# Reshaping a minibinder against an Actinomycetospora deacetylase

Our target is a PgdA/CDA1-family peptidoglycan/xylan/chitin deacetylase from Actinomycetospora, or possibly one domain of it: MTLLTALGRSVGPVLSGRVLFSLPTRAPRFALTVDDGPSPATTPALLDALARHGARASFFLLGDQAEAHPDLVARIAADGHELGNHTWRDEPTWTLPVAEFREKLHATQRVLTAHGPVRWFRPGSGWPTEAHLAVAEQVGLRCVLGSAAAIDGSGAGGPRSARLLDLVVRRGTIVVLHEGTPGRRAVAATVDALLARTARRGLAAVTLSELAG

Our starting design is a minibinder of 73 residues: MTLKEEIEVFADDFARKLRDDLADDDPLTEDLIDDIVSFFANNAFNFLKHFIPLEDAMEAAKHARKYLRKQLQ

Let's walk across the site. At one end, the target offers a hydrophobic patch around L4, L7 and F21, where the binder places F47. In the middle, binder N43 hydrogen-bonds to the backbone of target A149, and binder F39 lies against target I151, L164, L165 and V168. The far end is charged, with target R160, R163 and R170 facing binder aspartates.

We compare each mutant with the working design, meaning the best one so far. Every structure and effect here is a computed prediction, and none has been confirmed by experiment.

## F39→M and F47→L

We begin in the binder's second helix with F39→M and F47→L, and the modelled interaction gets weaker. F39 had covered the target's I151, L164, L165 and V168, and F47 its L4, L7, G8 and F21. The mutant cannot be placed reliably, so we have no new contacts to read. Losing broad aromatic surfaces may be the trouble, though we can't say which ring matters. We keep the starting design.

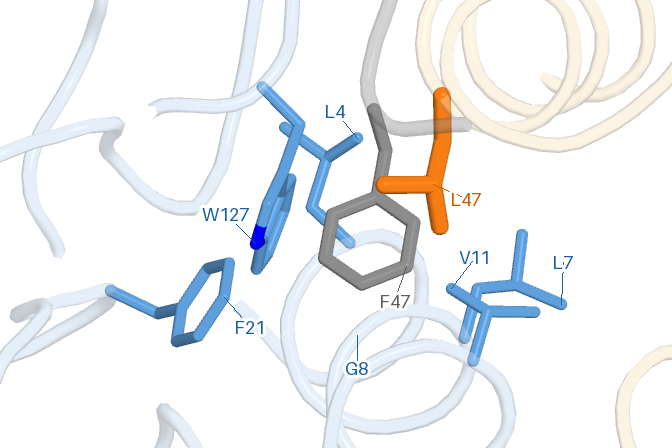
Binder F47→L near target L4, L7, G8 and F21, with the old side chain gray, the new one orange and the target's residues blue. In every panel, a dashed line is a polar contact in that particular model; the description keeps to bonds found in a majority of the models.

## S38→D and F47→A

Together, S38→D and F47→A are predicted to be harmless. Binder position 38 only grazes target I151 either way. Alanine at 47 keeps target L4 but gives up L7, G8 and F21. Meanwhile binder L48 reaches target L7 and binder I52 reaches target W127, which may make up for the missing ring. With nothing gained, the working design stays.

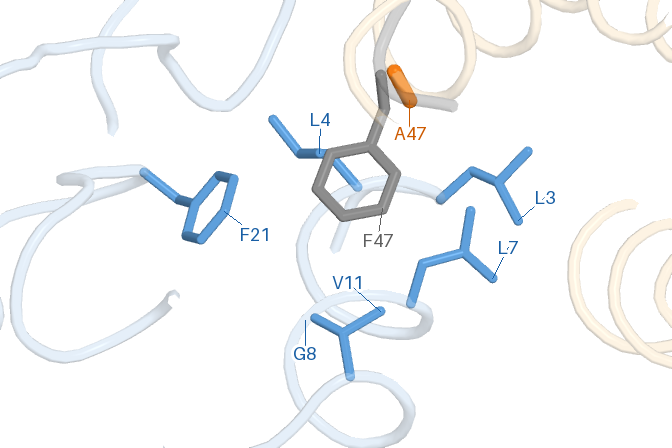
Binder F47→A beside target L4, L7, G8 and F21.

## N42→T and F47→Y

With N42→T and F47→Y, the modelled interaction holds about level. Threonine loses the asparagine's contact with target I151, while tyrosine keeps target L4 and F21 but lets go of L7 and G8. Binder F10 picks up that L7. Neither changed position seems very demanding, and we carry neither change forward.

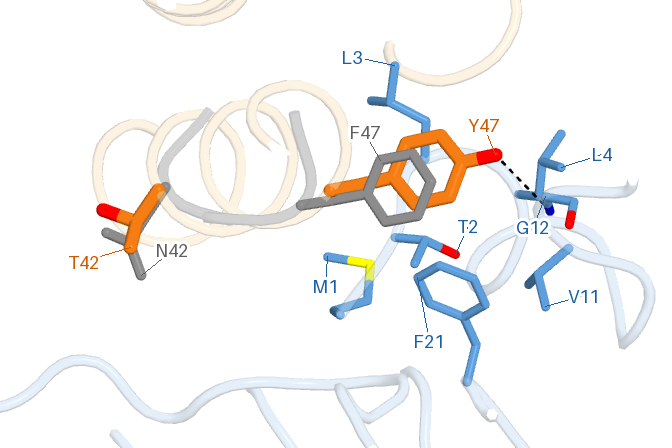
Binder F47→Y and N42→T, with target L3, L4, V11 and F21.

## I36→A and N43→T

Next come I36→A and N43→T, and the modelled interaction gets much stronger. The isoleucine hardly met target L164, yet the smaller alanine rests against it. Threonine trades the hydrogen bond to target A149 for contact with target L3 and L4. Binder F14 also gains target L164 and L167, although binder D21 loses its salt bridge to target R170.

Perhaps less bulk at 36 lets the binder settle closer, but this mutant cannot separate the two changes. Both enter the working design.

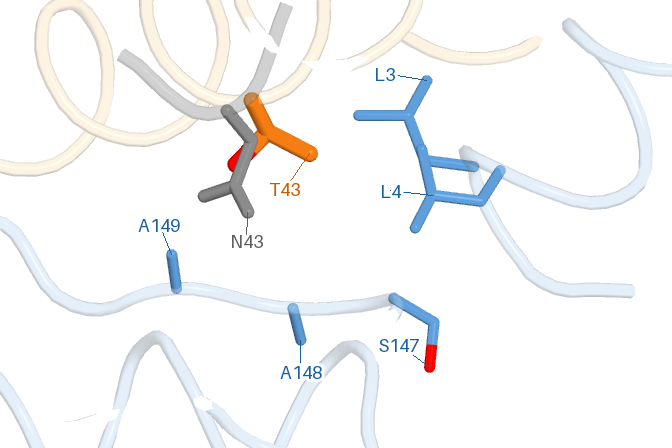
Binder N43→T among target L3, L4, S147, A148 and A149.

## K17→Y and D21→S

In the first helix, K17→Y with D21→S is predicted to be very harmful. In the working design, D21 lies against target R163 and L167 and forms salt bridges with R163 and R197. Serine has no charge to offer and merely brushes L167. Tyrosine at 17 removes a positive charge near target R170, but it too only skims L167. The lost salt bridges are the likelier cost, and we set the pair aside.

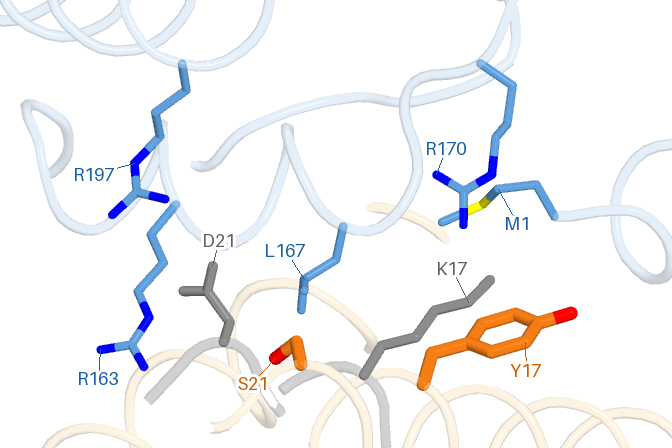
Binder D21→S and K17→Y, with target R163, L167, R170 and R197.

## L18→M and L48→A

When we make L18→M and L48→A, the modelled interaction gets much weaker. L18 sits against target L164 and L167, whereas methionine keeps only L167. Position 48 is marginal before and after. Nearby, binder F14 loses target L164 and binder L32 loses target R160. Branched leucine may support this region better than flexible methionine does, although the change at 48 could contribute.

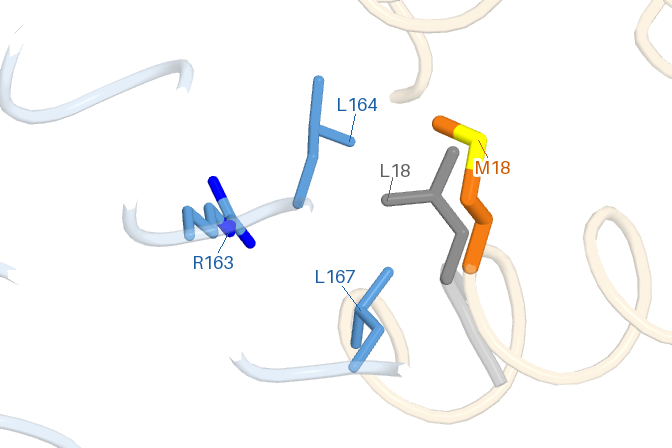
Binder L18→M facing target R163, L164 and L167.

## I7→F and A44→F

The pair I7→F and A44→F is predicted to be harmful. Both original residues lie just within reach of target L7, and neither phenylalanine finds a consistent partner on the target. Elsewhere, binder F10, F14 and L32 lose target M1, L164 and R160, respectively. The added bulk may disturb how the binder's own helices fit together.

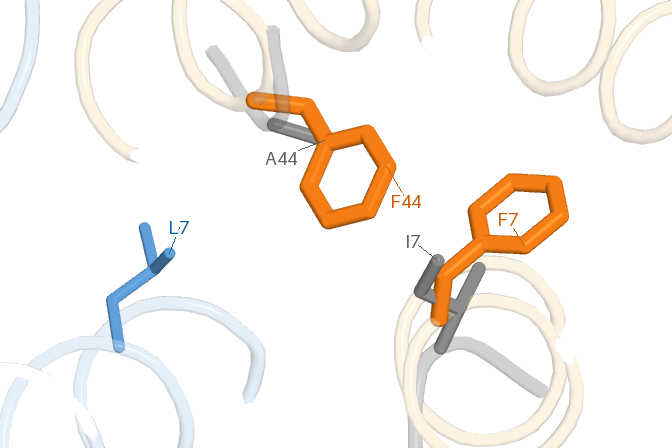
Binder A44→F and I7→F, shown with target L7.

## L3→F and F39→P

Changing the binder with L3→F and F39→P weakens the modelled interaction. The new phenylalanine makes fuller contact than the leucine did, resting on target S10 and V11. Proline at 39, however, meets only target I151, where the ring had covered L164, L165 and V168. Proline also lacks the backbone NH that a helix uses for hydrogen bonding, so both packing and helix shape may suffer.

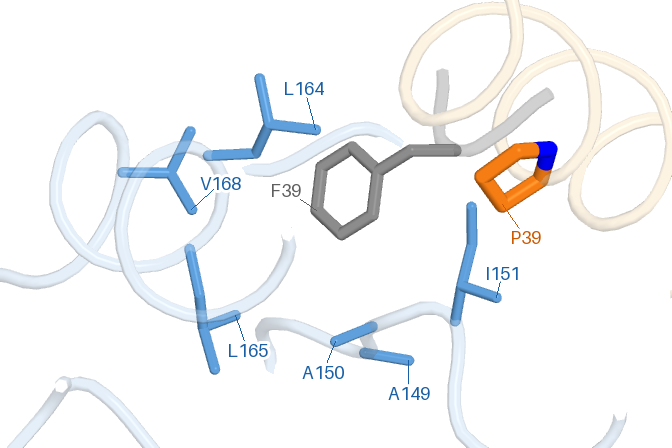
Binder F39→P near target I151, L164, L165 and V168.

## I7→V and D31→G

Now take I7→V and D31→G: the modelled interaction gets weaker. I7 had a glancing contact with target L7, as D31 did with target R160, and neither replacement holds on. Binder D21 also loses its salt bridge to target R197. Such faint direct contacts explain little, though glycine's flexibility could loosen the second helix.

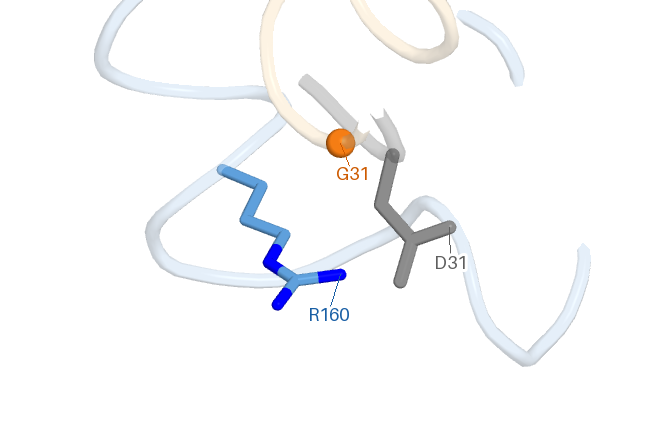
Binder D31→G beside target R160.

## F47→H and L48→Y

The changes F47→H and L48→Y are predicted to be harmless, with no real gain. Histidine leaves target L4, L7, G8 and F21 and only brushes L3, while tyrosine loses the leucine's faint touch on target V11. Once again, F47 looks well engaged yet seems replaceable. Our working design still carries just I36→A and N43→T.

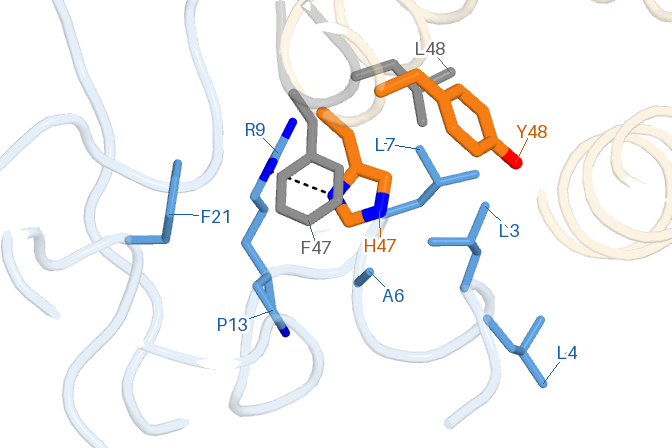
Binder F47→H and L48→Y, with target L3, L4, L7 and F21.

## F10→L and A44→L

Combining F10→L with A44→L is predicted to be helpful. F10 had spread across target M1, T2, L3 and A6, and leucine keeps only L3. Position 44 remains at the fringe, near that same L3. The contacts shrink, so they don't explain the gain, and we can't credit either change alone. Both join the working design.

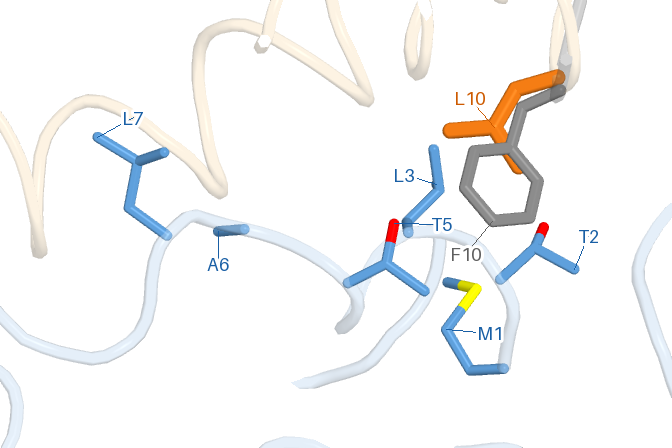
Binder F10→L alongside target M1, T2, L3 and A6.

## L18→W

On its own, L18→W makes the modelled interaction much weaker. Leucine here touches target R163 and L167, and tryptophan retains only L167. Binder L32 also comes away from target R160 and R163, as though the large ring props this end open. Taken with the methionine mutant, this suggests that position 18 needs leucine's shape as well as its hydrophobicity.

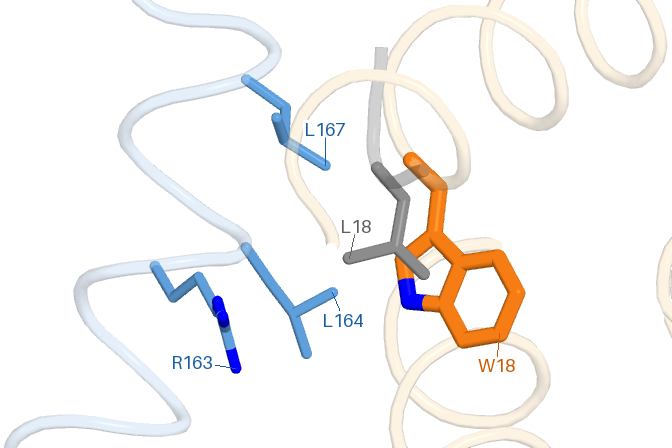
Binder L18→W facing target R163, L164 and L167.

## T43→N

With T43→N, which restores the starting residue, the modelled interaction gets stronger. In the working design, threonine only skims target S147 and A149. Asparagine lies against target A148 and hydrogen-bonds to the backbone of A149, and binder D35 adds packing against target R160. The longer amide side chain seems well suited to reaching that loop, and we keep it.

Think back to I36→A with N43→T. The alanine now looks like the probable source of that gain, although the surrounding sequence has since changed.

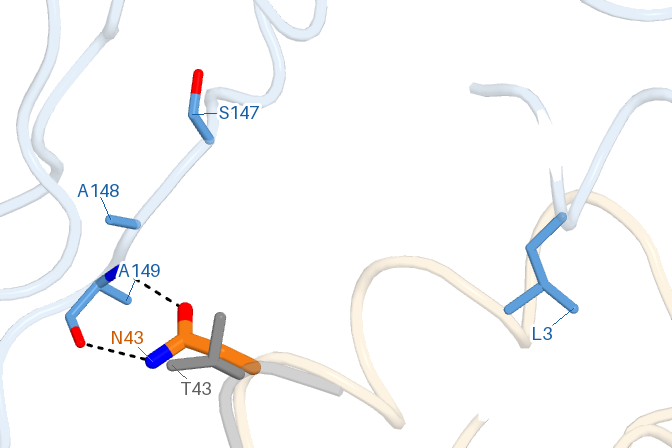
Binder T43→N next to target S147, A148 and A149.

## D21→E

The single change D21→E is predicted to be harmful. Glutamate keeps the contacts with target R163 and L167 and the salt bridges to R163 and R197, and it even escapes the nearby negative charge of target D166. The contacts don't account for this result. The extra methylene may simply fit less comfortably, and aspartate stays.

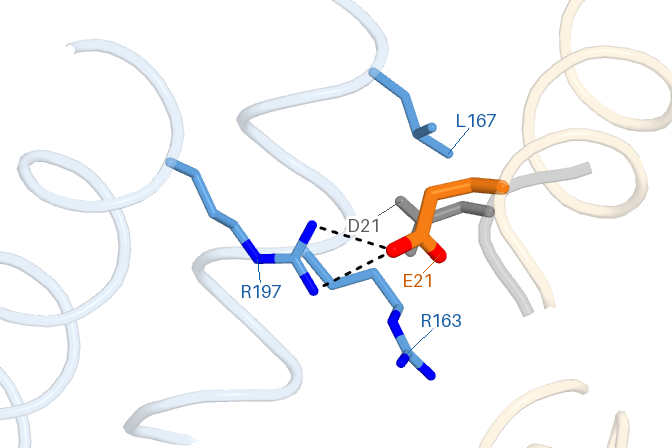
Binder D21→E among target R163, L167 and R197.

## D21→E and D26→Q

Pair D21→E with D26→Q, and the modelled interaction is again weaker than the working design's. Glutamate holds target L167 and R197 but loses R163. In the binder's loop, neutral glutamine replaces the salt bridge to R163 with a passing touch. That arginine loses both acidic partners, a plausible cost, though D21→E was already unfavorable alone.

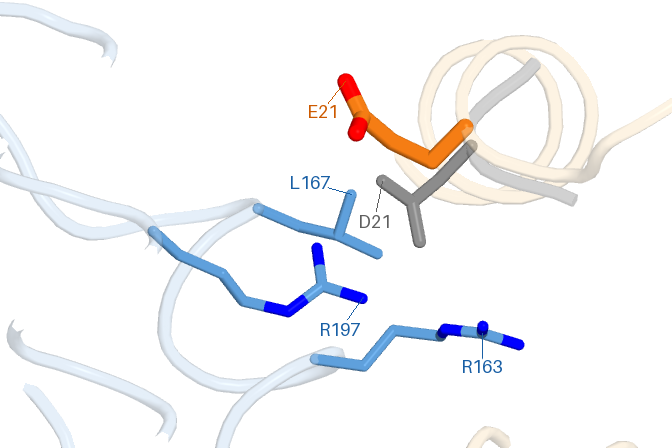
Binder D21→E in the paired mutant, with target R163, L167 and R197.

## F14→R and D35→K

Together, F14→R and D35→K are predicted to be very harmful. F14 had rested on target L167 and V168, and D35 had formed a salt bridge with target R160. No dependable arrangement emerges for this mutant, so we can only reason from chemistry. Arginine would bring charge to a hydrophobic surface, and lysine would face another positive residue. Either could be responsible.

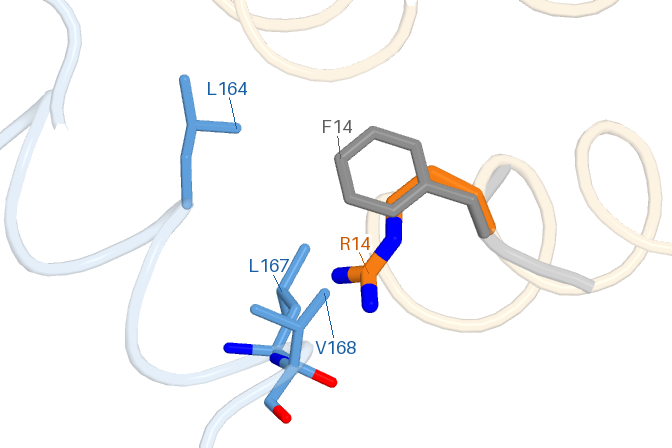
Binder F14→R, with the mutant laid onto the working design's pose, near target L164, L167 and V168.

## The resulting design and what the target wants

The best design overall carries F10→L, I36→A and A44→L, with asparagine back at 43. Its interface is modelled with confidence, and its predicted interaction is much stronger than the starting design's.

Here is its sequence: MTLKEEIEVLADDFARKLRDDLADDDPLTEDLIDDAVSFFANNLFNFLKHFIPLEDAMEAAKHARKYLRKQLQ

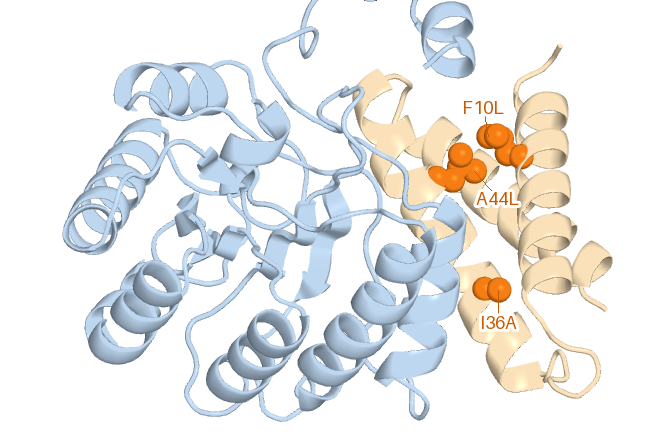
The whole final complex, with the target pale blue, the binder pale orange and the side chains that differ from the start as orange spheres.

So what should you take away? The predictions favor a hydrophobic binder face against the target helix bearing L164, L167 and V168. That means leucine at 18, probably a small residue at 36, and phenylalanines at 14 and 39, although both rings were changed only in paired mutants. Beside this face, they favor asparagine at 43 to reach the backbone of target A149.

At the charged end, they favor binder aspartates: D21 for target R163 and R197 and, on less direct evidence, D26 for R163 and D35 for R160. Toward the target's N-terminus, leucines at binder positions 10 and 44 are favored as a pair, while position 47 accepts alanine, tyrosine or histidine in the combinations we've seen.

The predictions argue against tryptophan at binder position 18 and against lengthening the aspartate at 21. The paired mutants also caution against proline or glycine in the second helix, phenylalanines at 7 and 44, positive charge at 14 and 35, and removing the acids that face the target's arginines.